# A nanobody against a bacterial nucleotidyl transferase domain

The surface our nanobody covers combines a helix rich in exposed hydrophobic side chains, a neighbouring strand and loop carrying acidic residues, and a further hydrophobic patch beyond them. It belongs to a bacterial polymerase nucleotidyl transferase domain-containing protein. Every structure and binding outcome we discuss is computed, not measured.

Here is the target: MRREQVMTVLGSYFEEIRRRFGVVSLRLFGSVARDEAVSASDIDILVDFGGPAGFSQYMDLLFFLEGLLGGSVDLVTVRGLRDELREDIQREAIRVA

And here is the starting nanobody: QVQLQESGGGLVQPGGSLRLSCAASGFTFSDYDMYWVRQAPEKGLEWVSTIFDDGYTTYYKDSVKGRFTVSRDNAKNTLYLQMNSLKPEDAAQYYCAKLERKYGGMSANLESRGQGTQVTVSS

Predicted complex (target, then binder):
Amino acid sequence: MRREQVMTVLGSYFEEIRRRFGVVSLRLFGSVARDEAVSASDIDILVDFGGPAGFSQYMDLLFFLEGLLGGSVDLVTVRGLRDELREDIQREAIRVA
Amino acid sequence: QVQLQESGGGLVQPGGSLRLSCAASGFTFSDYDMYWVRQAPEKGLEWVSTIFDDGYTTYYKDSVKGRFTVSRDNAKNTLYLQMNSLKPEDAAQYYCAKLERKYGGMSANLESRGQGTQVTVSS
């Protein structure tokens, strides 16, 4: 999927995502956010749960997003983001909501 | 090349038991967390259980806690799911998969999953 398609789908489902999974925000990053994705590219999504998330909550959201987007999703939490990557990802990340 | 082959499914009555196996090759099995996912007809994929590479740390979907047990044998490159007290809602095609870690997050890489194994519960 291209960047604008991903943003549209996530935006349309954001209220459901927020209520069902306790999501505060979603951001798109990586090759899809740079509009450089190929068909085999993962969709890199940064999620903020507003605090610690349970493993089940995280896995349920991951599989919901994969079903919604029809592709492989890399779901990264804000709290779990590696420090050495933080600046680069913040520079390119695009907020869905 | 990562290869995963699921087996052990079948037809059981409600309350019955099955033990699923997942044979792994093409990667260093002991380095990766593994998980089970299932799909009922005309439904999306549903996460079932995860076990970390340490063989001790496990997680379960709430609806299967106390009934299902995930385990692994790293020497045999094999993942297991013991399913007890089966219910009609557990009927699905079951797949195993390798859980990838990226950027401090996880990826549900289903490309490498096998054909799955069917679990059918007569009601």
């Amino acid at each position: 999927m291209r960047r604008e398609q991903v943003m549209t789908v996530l935006g349309s489902y954001f209220e459901e995502i927020r209520r069902r999974f306790g999501v505060v925000s979603l951001r798109l990053f990586g090759s899809v956010a740079r509009d450089e994705a190929v068909s085999a590219s993962d969709i890199d999504i940064l999620v903020d749960f507003g605090g610690p998330a349970g493993f089940s909550q995280y896995m349920d959201l991951l599989f919901f997003l994969e079903g919604l987007l029809g592709g492989s999703v890399d779901l990264v939490t804000v709290r779990g983001l590696r420090d050495e990557l933080r600046e680069d990802i913040q520079r390119e990340a695009i907020r869905v909501a | 090349q990562v290869q995963l082959q699921e087996s052990g499914g079948g037809l059981v009555q409600p309350g019955g038991s099955l033990r699923l196996s997942c044979a792994a090759s093409g990667f260093t099995f002991s380095d990766y967390d593994m998980y089970w996912v299932r799909q009922a007809p005309e439904k999306g994929l549903e996460w079932v259980s995860t076990i970390f590479d340490d063989g001790y740390t496990t997680y379960y979907k709430d609806s299967v806690k106390g009934r299902f047990t995930v385990s692994r044998d790293n020497a045999k490159n094999t993942l297991y799911l013991q399913m007890n007290s089966l219910k009609p809602e557990d009927a699905a095609q079951y797949y195993c998969a390798k859980l990838e870690r990226k950027y401090g997050g996880m990826s549900a890489n289903l490309e490498s999953r096998g054909q799955g194994t069917q679990v059918t519960v007569s009601s």

Numbering runs sequentially along each chain, without an antibody scheme. At the start, the binder's Tyr35, Val37 and Trp47 gather around target Phe63, while its Trp47, Thr50, Phe52 and Tyr59 meet target Phe55. CDR3 spans the helix, the acidic residues and the patch beyond. Each variant is made from the best design so far, which we call the template.

## CDR3 between helix and strand

We begin with p.Leu110Ser, and predicted binding is improved. The leucine in CDR3 lies against target Phe63, whereas serine hydrogen-bonds to nearby Glu66. Binder Arg113 also gains a salt bridge to that glutamate, and binder Tyr103 reaches target Ile89. A small polar residue plausibly suits this spot, where the helix turns from hydrophobic to charged. This variant becomes the template.

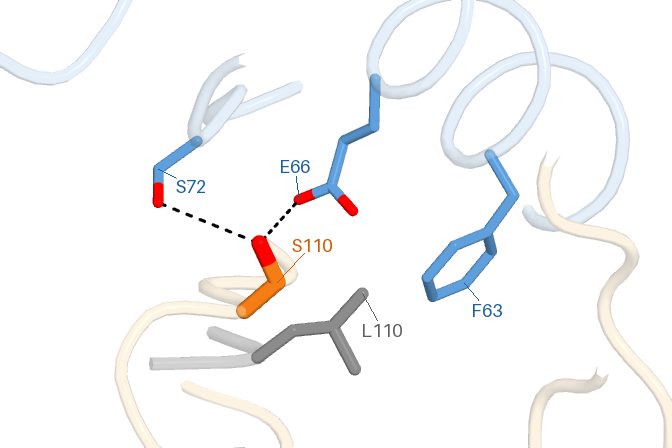
Here is p.Leu110Ser, with the old side chain gray, the new one orange, and target Phe63, Glu66 and Ser72 blue. Each close-up shows one of several predicted models, with close polar atoms joined by dashes; some don't hold up in repeat predictions, and the text doesn't count them.

Combining p.Lys102Arg, p.Met106Tyr and p.Ser110Leu reduces predicted binding. Arginine keeps the lysine's salt bridges to target Asp42 and Asp74, and tyrosine, like methionine, rests on target Phe55 and Tyr58. However, positions 110 and 113 lose their bonds to target Glu66. That makes the leucine a suspect, though its effect is not isolated here.

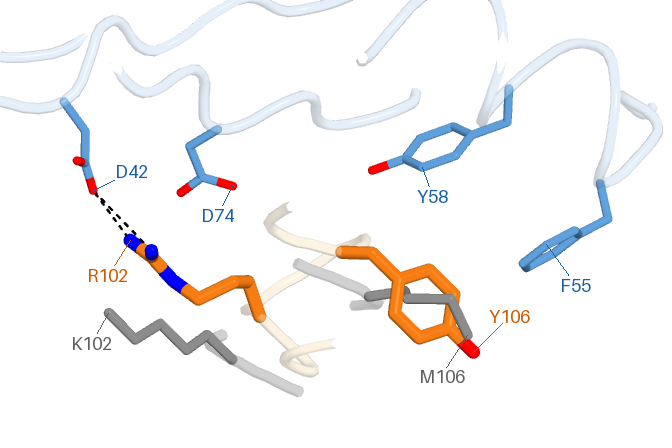
The old binder is laid onto the new pose to show p.Met106Tyr and p.Lys102Arg with target Asp42, Phe55, Tyr58 and Asp74.

With p.Gly104Arg and p.Ser107Thr, predicted binding is greatly reduced. In the template, Gly104 grazes target Gly80 and Arg82, and Ser107 sits against target Asp74. The variant cannot be placed reliably on the target, so crowding by the larger side chains is only a guess.

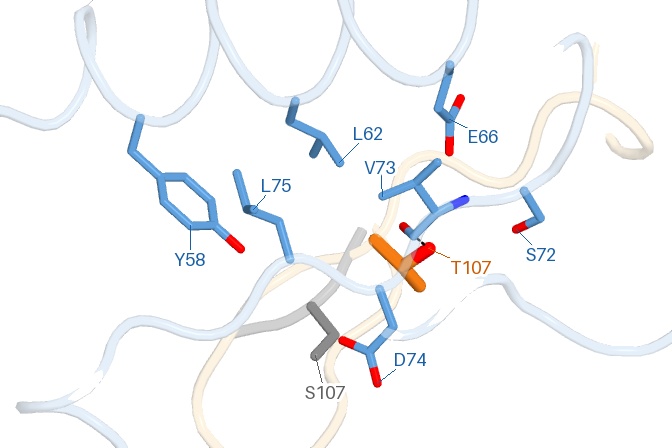
We see p.Ser107Thr with target residues including Ser72, Val73, Asp74 and Leu75.

Next come p.Lys102Tyr, p.Gly104Tyr and p.Glu111Tyr, and predicted binding falls sharply. Binder Gly104 and Glu111 have only glancing contacts to begin with, but Lys102 pairs with target Asp42 and Asp74. Tyrosine cannot supply that charge, which may matter, although there is no trustworthy model of the complex to consult.

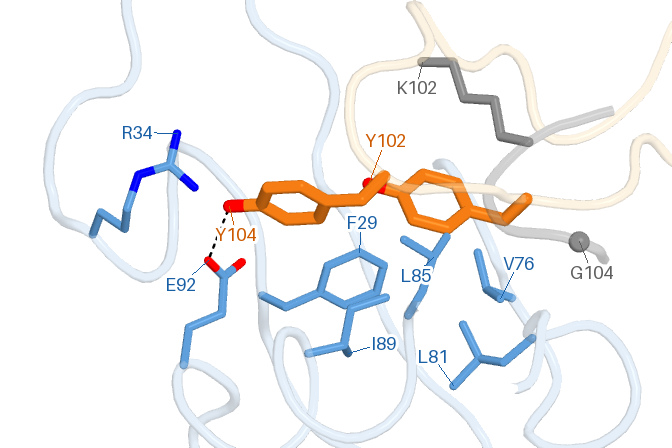
This view shows p.Lys102Tyr and p.Gly104Tyr with target residues including Phe29, Val76, Leu81 and Leu85.

Together, p.Thr58Pro, p.Asn109Asp and p.Ser110Ile reduce predicted binding. Binder position 58 has no stable contact either way, and position 109 still just brushes target Ser72. Isoleucine leans on target Glu66 without serine's hydrogen bond, and the salt bridge from binder Arg113 disappears. Again, the glutamate's loss of polar partners is a possible cause.

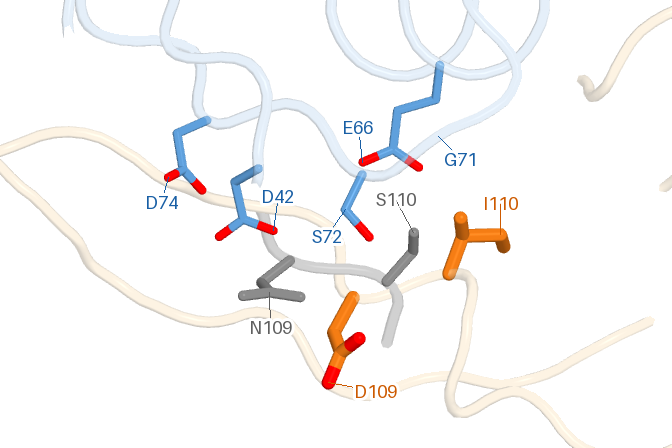
Target Asp42, Glu66, Gly71, Ser72 and Asp74 accompany p.Ser110Ile and p.Asn109Asp.

For p.Met106Asp with p.Ser110Lys, predicted binding is strongly reduced, and no dependable arrangement emerges. The mutations replace a methionine lying on target Phe55 and Tyr58 and a serine bonded to target Glu66. Burying a carboxylate against aromatic rings is usually costly, but the lysine could also contribute.

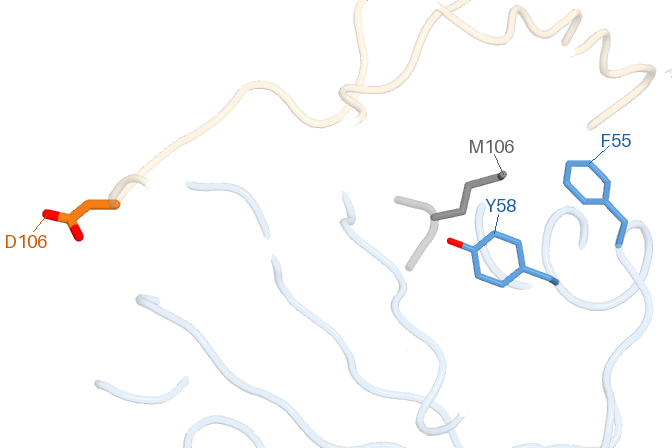
The variant is laid onto the earlier pose to show p.Met106Asp with target Phe55 and Tyr58.

## The aromatic patch and the acidic pair

When we pair p.Tyr59Trp with p.Glu111Tyr, predicted binding drops steeply. In the template, Tyr59 of CDR2 presses on target Phe55, while Glu111 skims target Ala40 and Ser72. The new complex is too uncertain for its contacts to explain the loss.

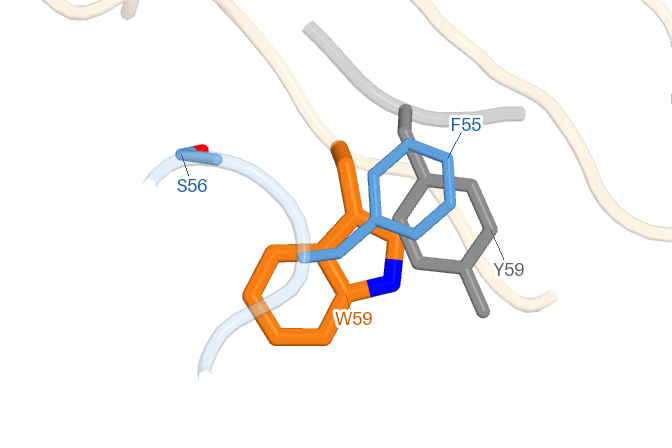
Here p.Tyr59Trp appears with target Phe55 and Ser56.

On its own, p.Ser107Asp reduces predicted binding. Aspartate lies against target Asp74, as serine does, but also brings a negative charge close to target Asp42. Repulsion from this acidic pair is the natural inference, and the template keeps its serine.

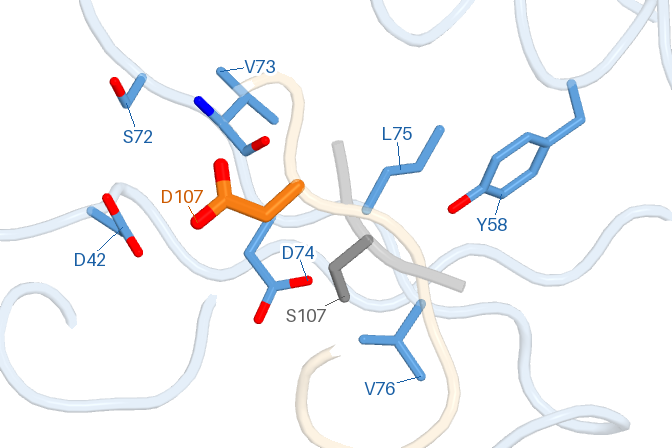
We see p.Ser107Asp among target residues including Asp42, Tyr58 and Asp74.

With p.Tyr56Arg, p.Thr58Pro and p.Met106Tyr, predicted binding is improved. Neither CDR2 position holds a lasting contact, before or after. Binder Tyr106 retains the packing on target Phe55 and Tyr58, extends it to Met59, and makes a backbone-to-backbone hydrogen bond with target Leu75. Binder Ala108 now touches target Glu66, while binder Ser107 loses its packing on Asp74 of the target. The ring may cover this hydrophobic face more fully, but we cannot credit it alone. All three mutations enter the template.

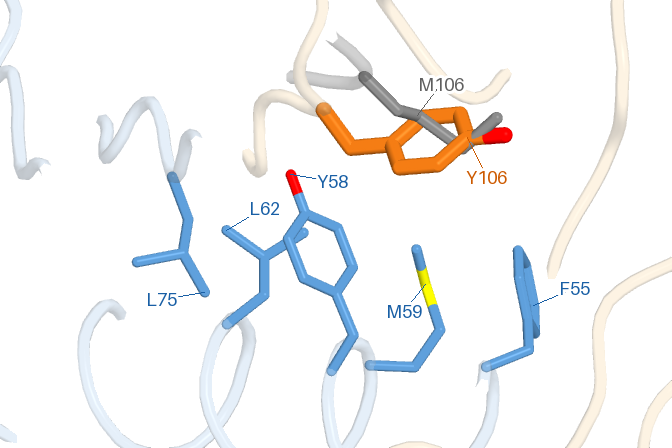
Target Phe55, Tyr58, Met59, Leu62 and Leu75 are drawn around p.Met106Tyr.

The pair p.Asp33Ala and p.Ser110Leu greatly reduces predicted binding. Position 33, in CDR1, has no steady partner in either form. Leucine returns to target Phe63, giving up the hydrogen bond that Ser110 now makes through its backbone to target Glu66. Binder Leu45, Tyr103 and Tyr106 each lose some packing too, suggesting a wider disturbance.

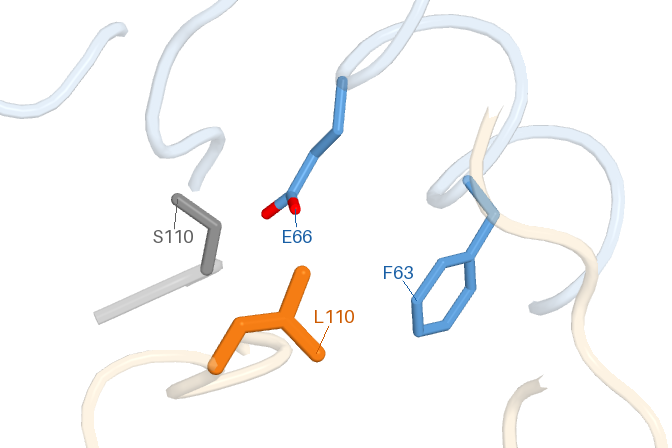
This close-up shows p.Ser110Leu with target Phe63 and Glu66.

Now take p.Asp53Ser with p.Asn109Arg: predicted binding improves. Position 53, in CDR2, makes no consistent contact before or after. At 109, asparagine hydrogen-bonds to target Ser72, whereas arginine lies along that serine and forms salt bridges with target Asp42 and Asp74. Binder Tyr103 also gains contact with the latter. Charge complementarity is a likely explanation, to which removing the binder's aspartate could contribute. Both mutations are carried forward.

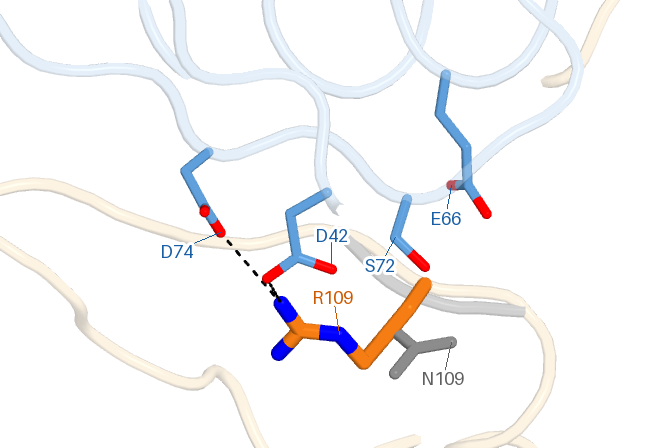
Here is p.Asn109Arg with target Asp42, Glu66, Ser72 and Asp74.

## Along the CDR3 loop

The single mutation p.Ser110Phe reduces predicted binding severely. The backbone hydrogen bond to target Glu66 goes, and the ring finds no stable partner. Binder Lys102 gains a salt bridge to target Asp44, but the binder's Tyr103 and Tyr106 both lose packing. A bulky hydrophobic group here seems to unsettle the loop.

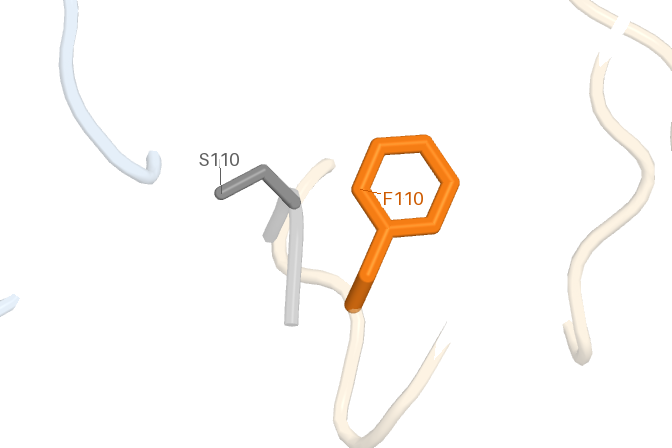
The old binder is laid onto the new pose for p.Ser110Phe, with no target residue near enough to draw.

After p.Gly105Met, predicted binding is much reduced. Glycine lightly touches target Tyr58, Leu75 and Val76, while methionine only grazes target Gly80. Next door, binder Tyr106 loses its contact with target Met59 and its backbone bond to Leu75. Glycine probably lets the loop lie close against the strand.

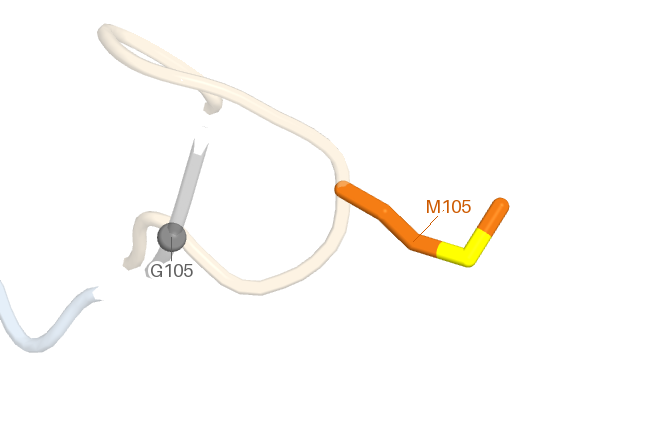
For p.Gly105Met, the old binder is superimposed on the new pose, and no target residue lies within drawing range.

One residue earlier, p.Gly104Gln also greatly reduces predicted binding. Where glycine hardly meets the target, glutamine contacts its Val76, Leu81 and Arg82 and hydrogen-bonds to that arginine's backbone. Yet binder Tyr103 loses target Asp44 and Asp74, and binder Leu45 loses target Glu66. The local gains apparently come at the expense of the overall fit.

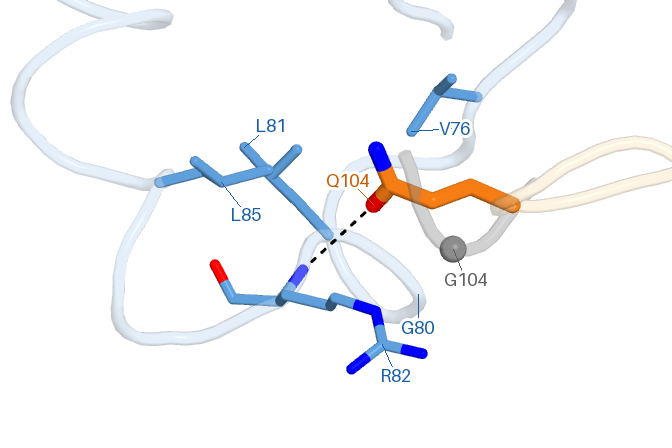
We see p.Gly104Gln with target Val76, Gly80, Leu81, Arg82 and Leu85.

With p.Ser110His, predicted binding is essentially unchanged. Histidine preserves the backbone hydrogen bond to target Glu66, suggesting that keeping this bond matters more than being small. The template retains serine.

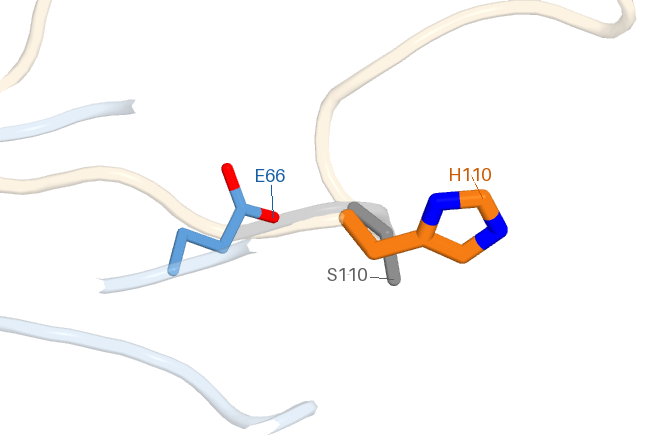
Target Glu66 is drawn beside p.Ser110His.

Making p.Tyr106Met and p.Arg109Asn together strongly reduces predicted binding. Methionine keeps the backbone bonds and the packing on target Phe55 and Tyr58 but misses Met59. Asparagine trades the salt bridges to target Asp42 and Asp74 for a hydrogen bond to Ser72. This supports the tyrosine and arginine as a pair, without telling us their shares.

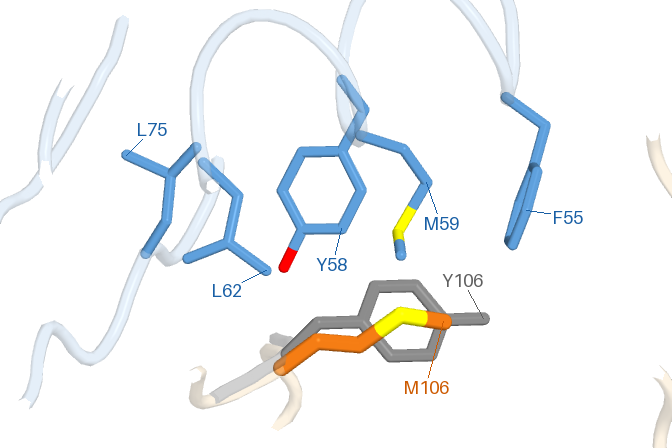
This view shows p.Tyr106Met with target Phe55, Tyr58, Met59, Leu62 and Leu75.

For the variant carrying p.Pro58Lys, p.Arg109Asn and p.Ser110Leu, predicted binding is far lower. Binder position 58 still has no steady contact. Asparagine forfeits the salt bridges to the target's acidic pair, and leucine exchanges the bond to target Glu66 for packing on Phe63. Either loss, or both, could be responsible.

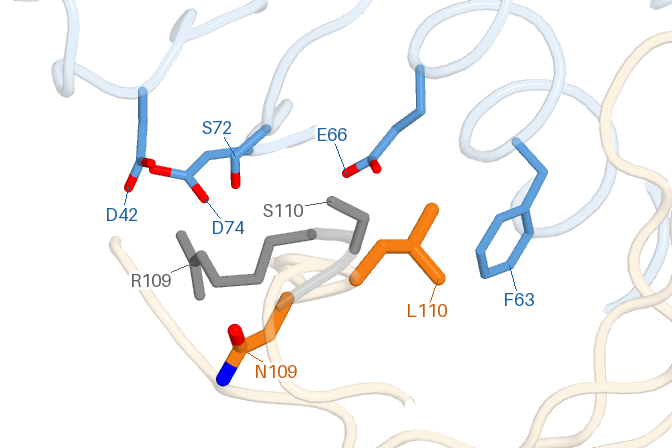
Here p.Arg109Asn and p.Ser110Leu appear with target Asp42, Phe63, Glu66, Ser72 and Asp74.

Enlarging a ring with p.Tyr106Trp reduces predicted binding. Tryptophan still covers target Phe55, Tyr58 and Met59 and keeps the backbone pairing with Leu75, but its backbone no longer hydrogen-bonds to target Tyr58. The larger ring may shift the main chain out of position.

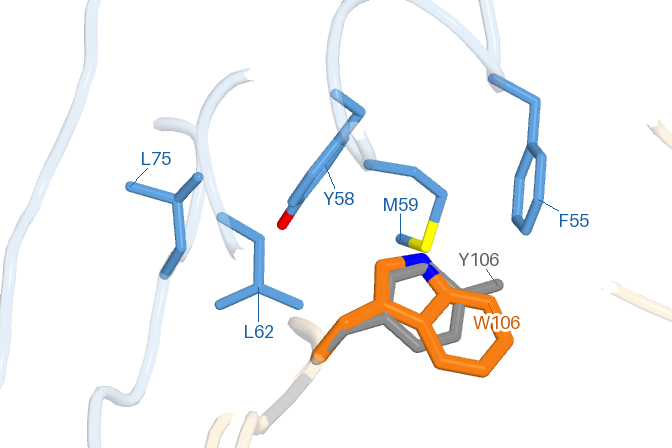
We see p.Tyr106Trp with target Phe55, Tyr58, Met59, Leu62 and Leu75.

## The whole interface

The best design carries p.Asp53Ser, p.Tyr56Arg, p.Thr58Pro, p.Met106Tyr, p.Asn109Arg and p.Leu110Ser. Its predicted binding is greatly improved over the start, and its interface is modelled with confidence.

Its sequence is: QVQLQESGGGLVQPGGSLRLSCAASGFTFSDYDMYWVRQAPEKGLEWVSTIFSDGRTPYYKDSVKGRFTVSRDNAKNTLYLQMNSLKPEDAAQYYCAKLERKYGGYSARSESRGQGTQVTVSS

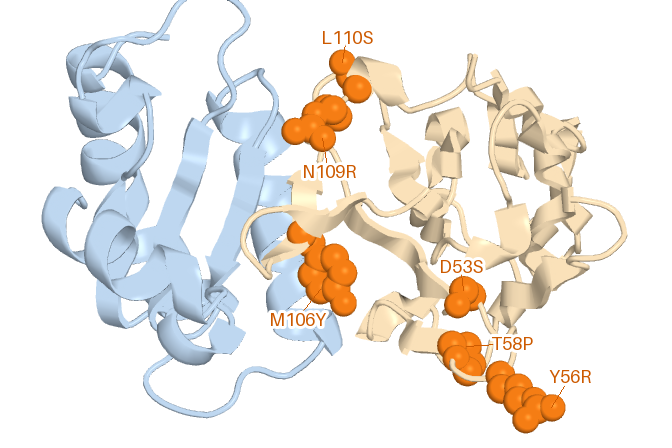
The whole complex shows the target in pale blue and the binder in pale orange, with side chains that differ from the start as orange spheres.

So what does this target want? The predictions favor a hydrophobic cover for its Phe55, Met59 and Phe63, supplied by binder Tyr35, Val37, Leu45, Trp47, Thr50, Phe52, Tyr59, Leu99 and Ala108. Tyrosine at binder position 106 joins that cover while keeping its backbone bonds, and binder Tyr103 covers target Phe29, Val76 and Leu85. Most of these positions are never varied, so their importance is inferred from contacts.

Opposite target Asp42 and Asp74, the predictions favor positive side chains at binder positions 102 and 109, with a small neutral serine at 107. At target Glu66, they favor a salt bridge from binder Arg113 and a backbone hydrogen bond from serine or histidine at 110. The CDR2 mutations make no steady contacts, and their individual value is unknown.

Designs are predicted to fare better when they avoid negative charge at binder position 107, hydrophobic side chains at 110, tryptophan at 106, and large residues in place of the glycines at 104 and 105.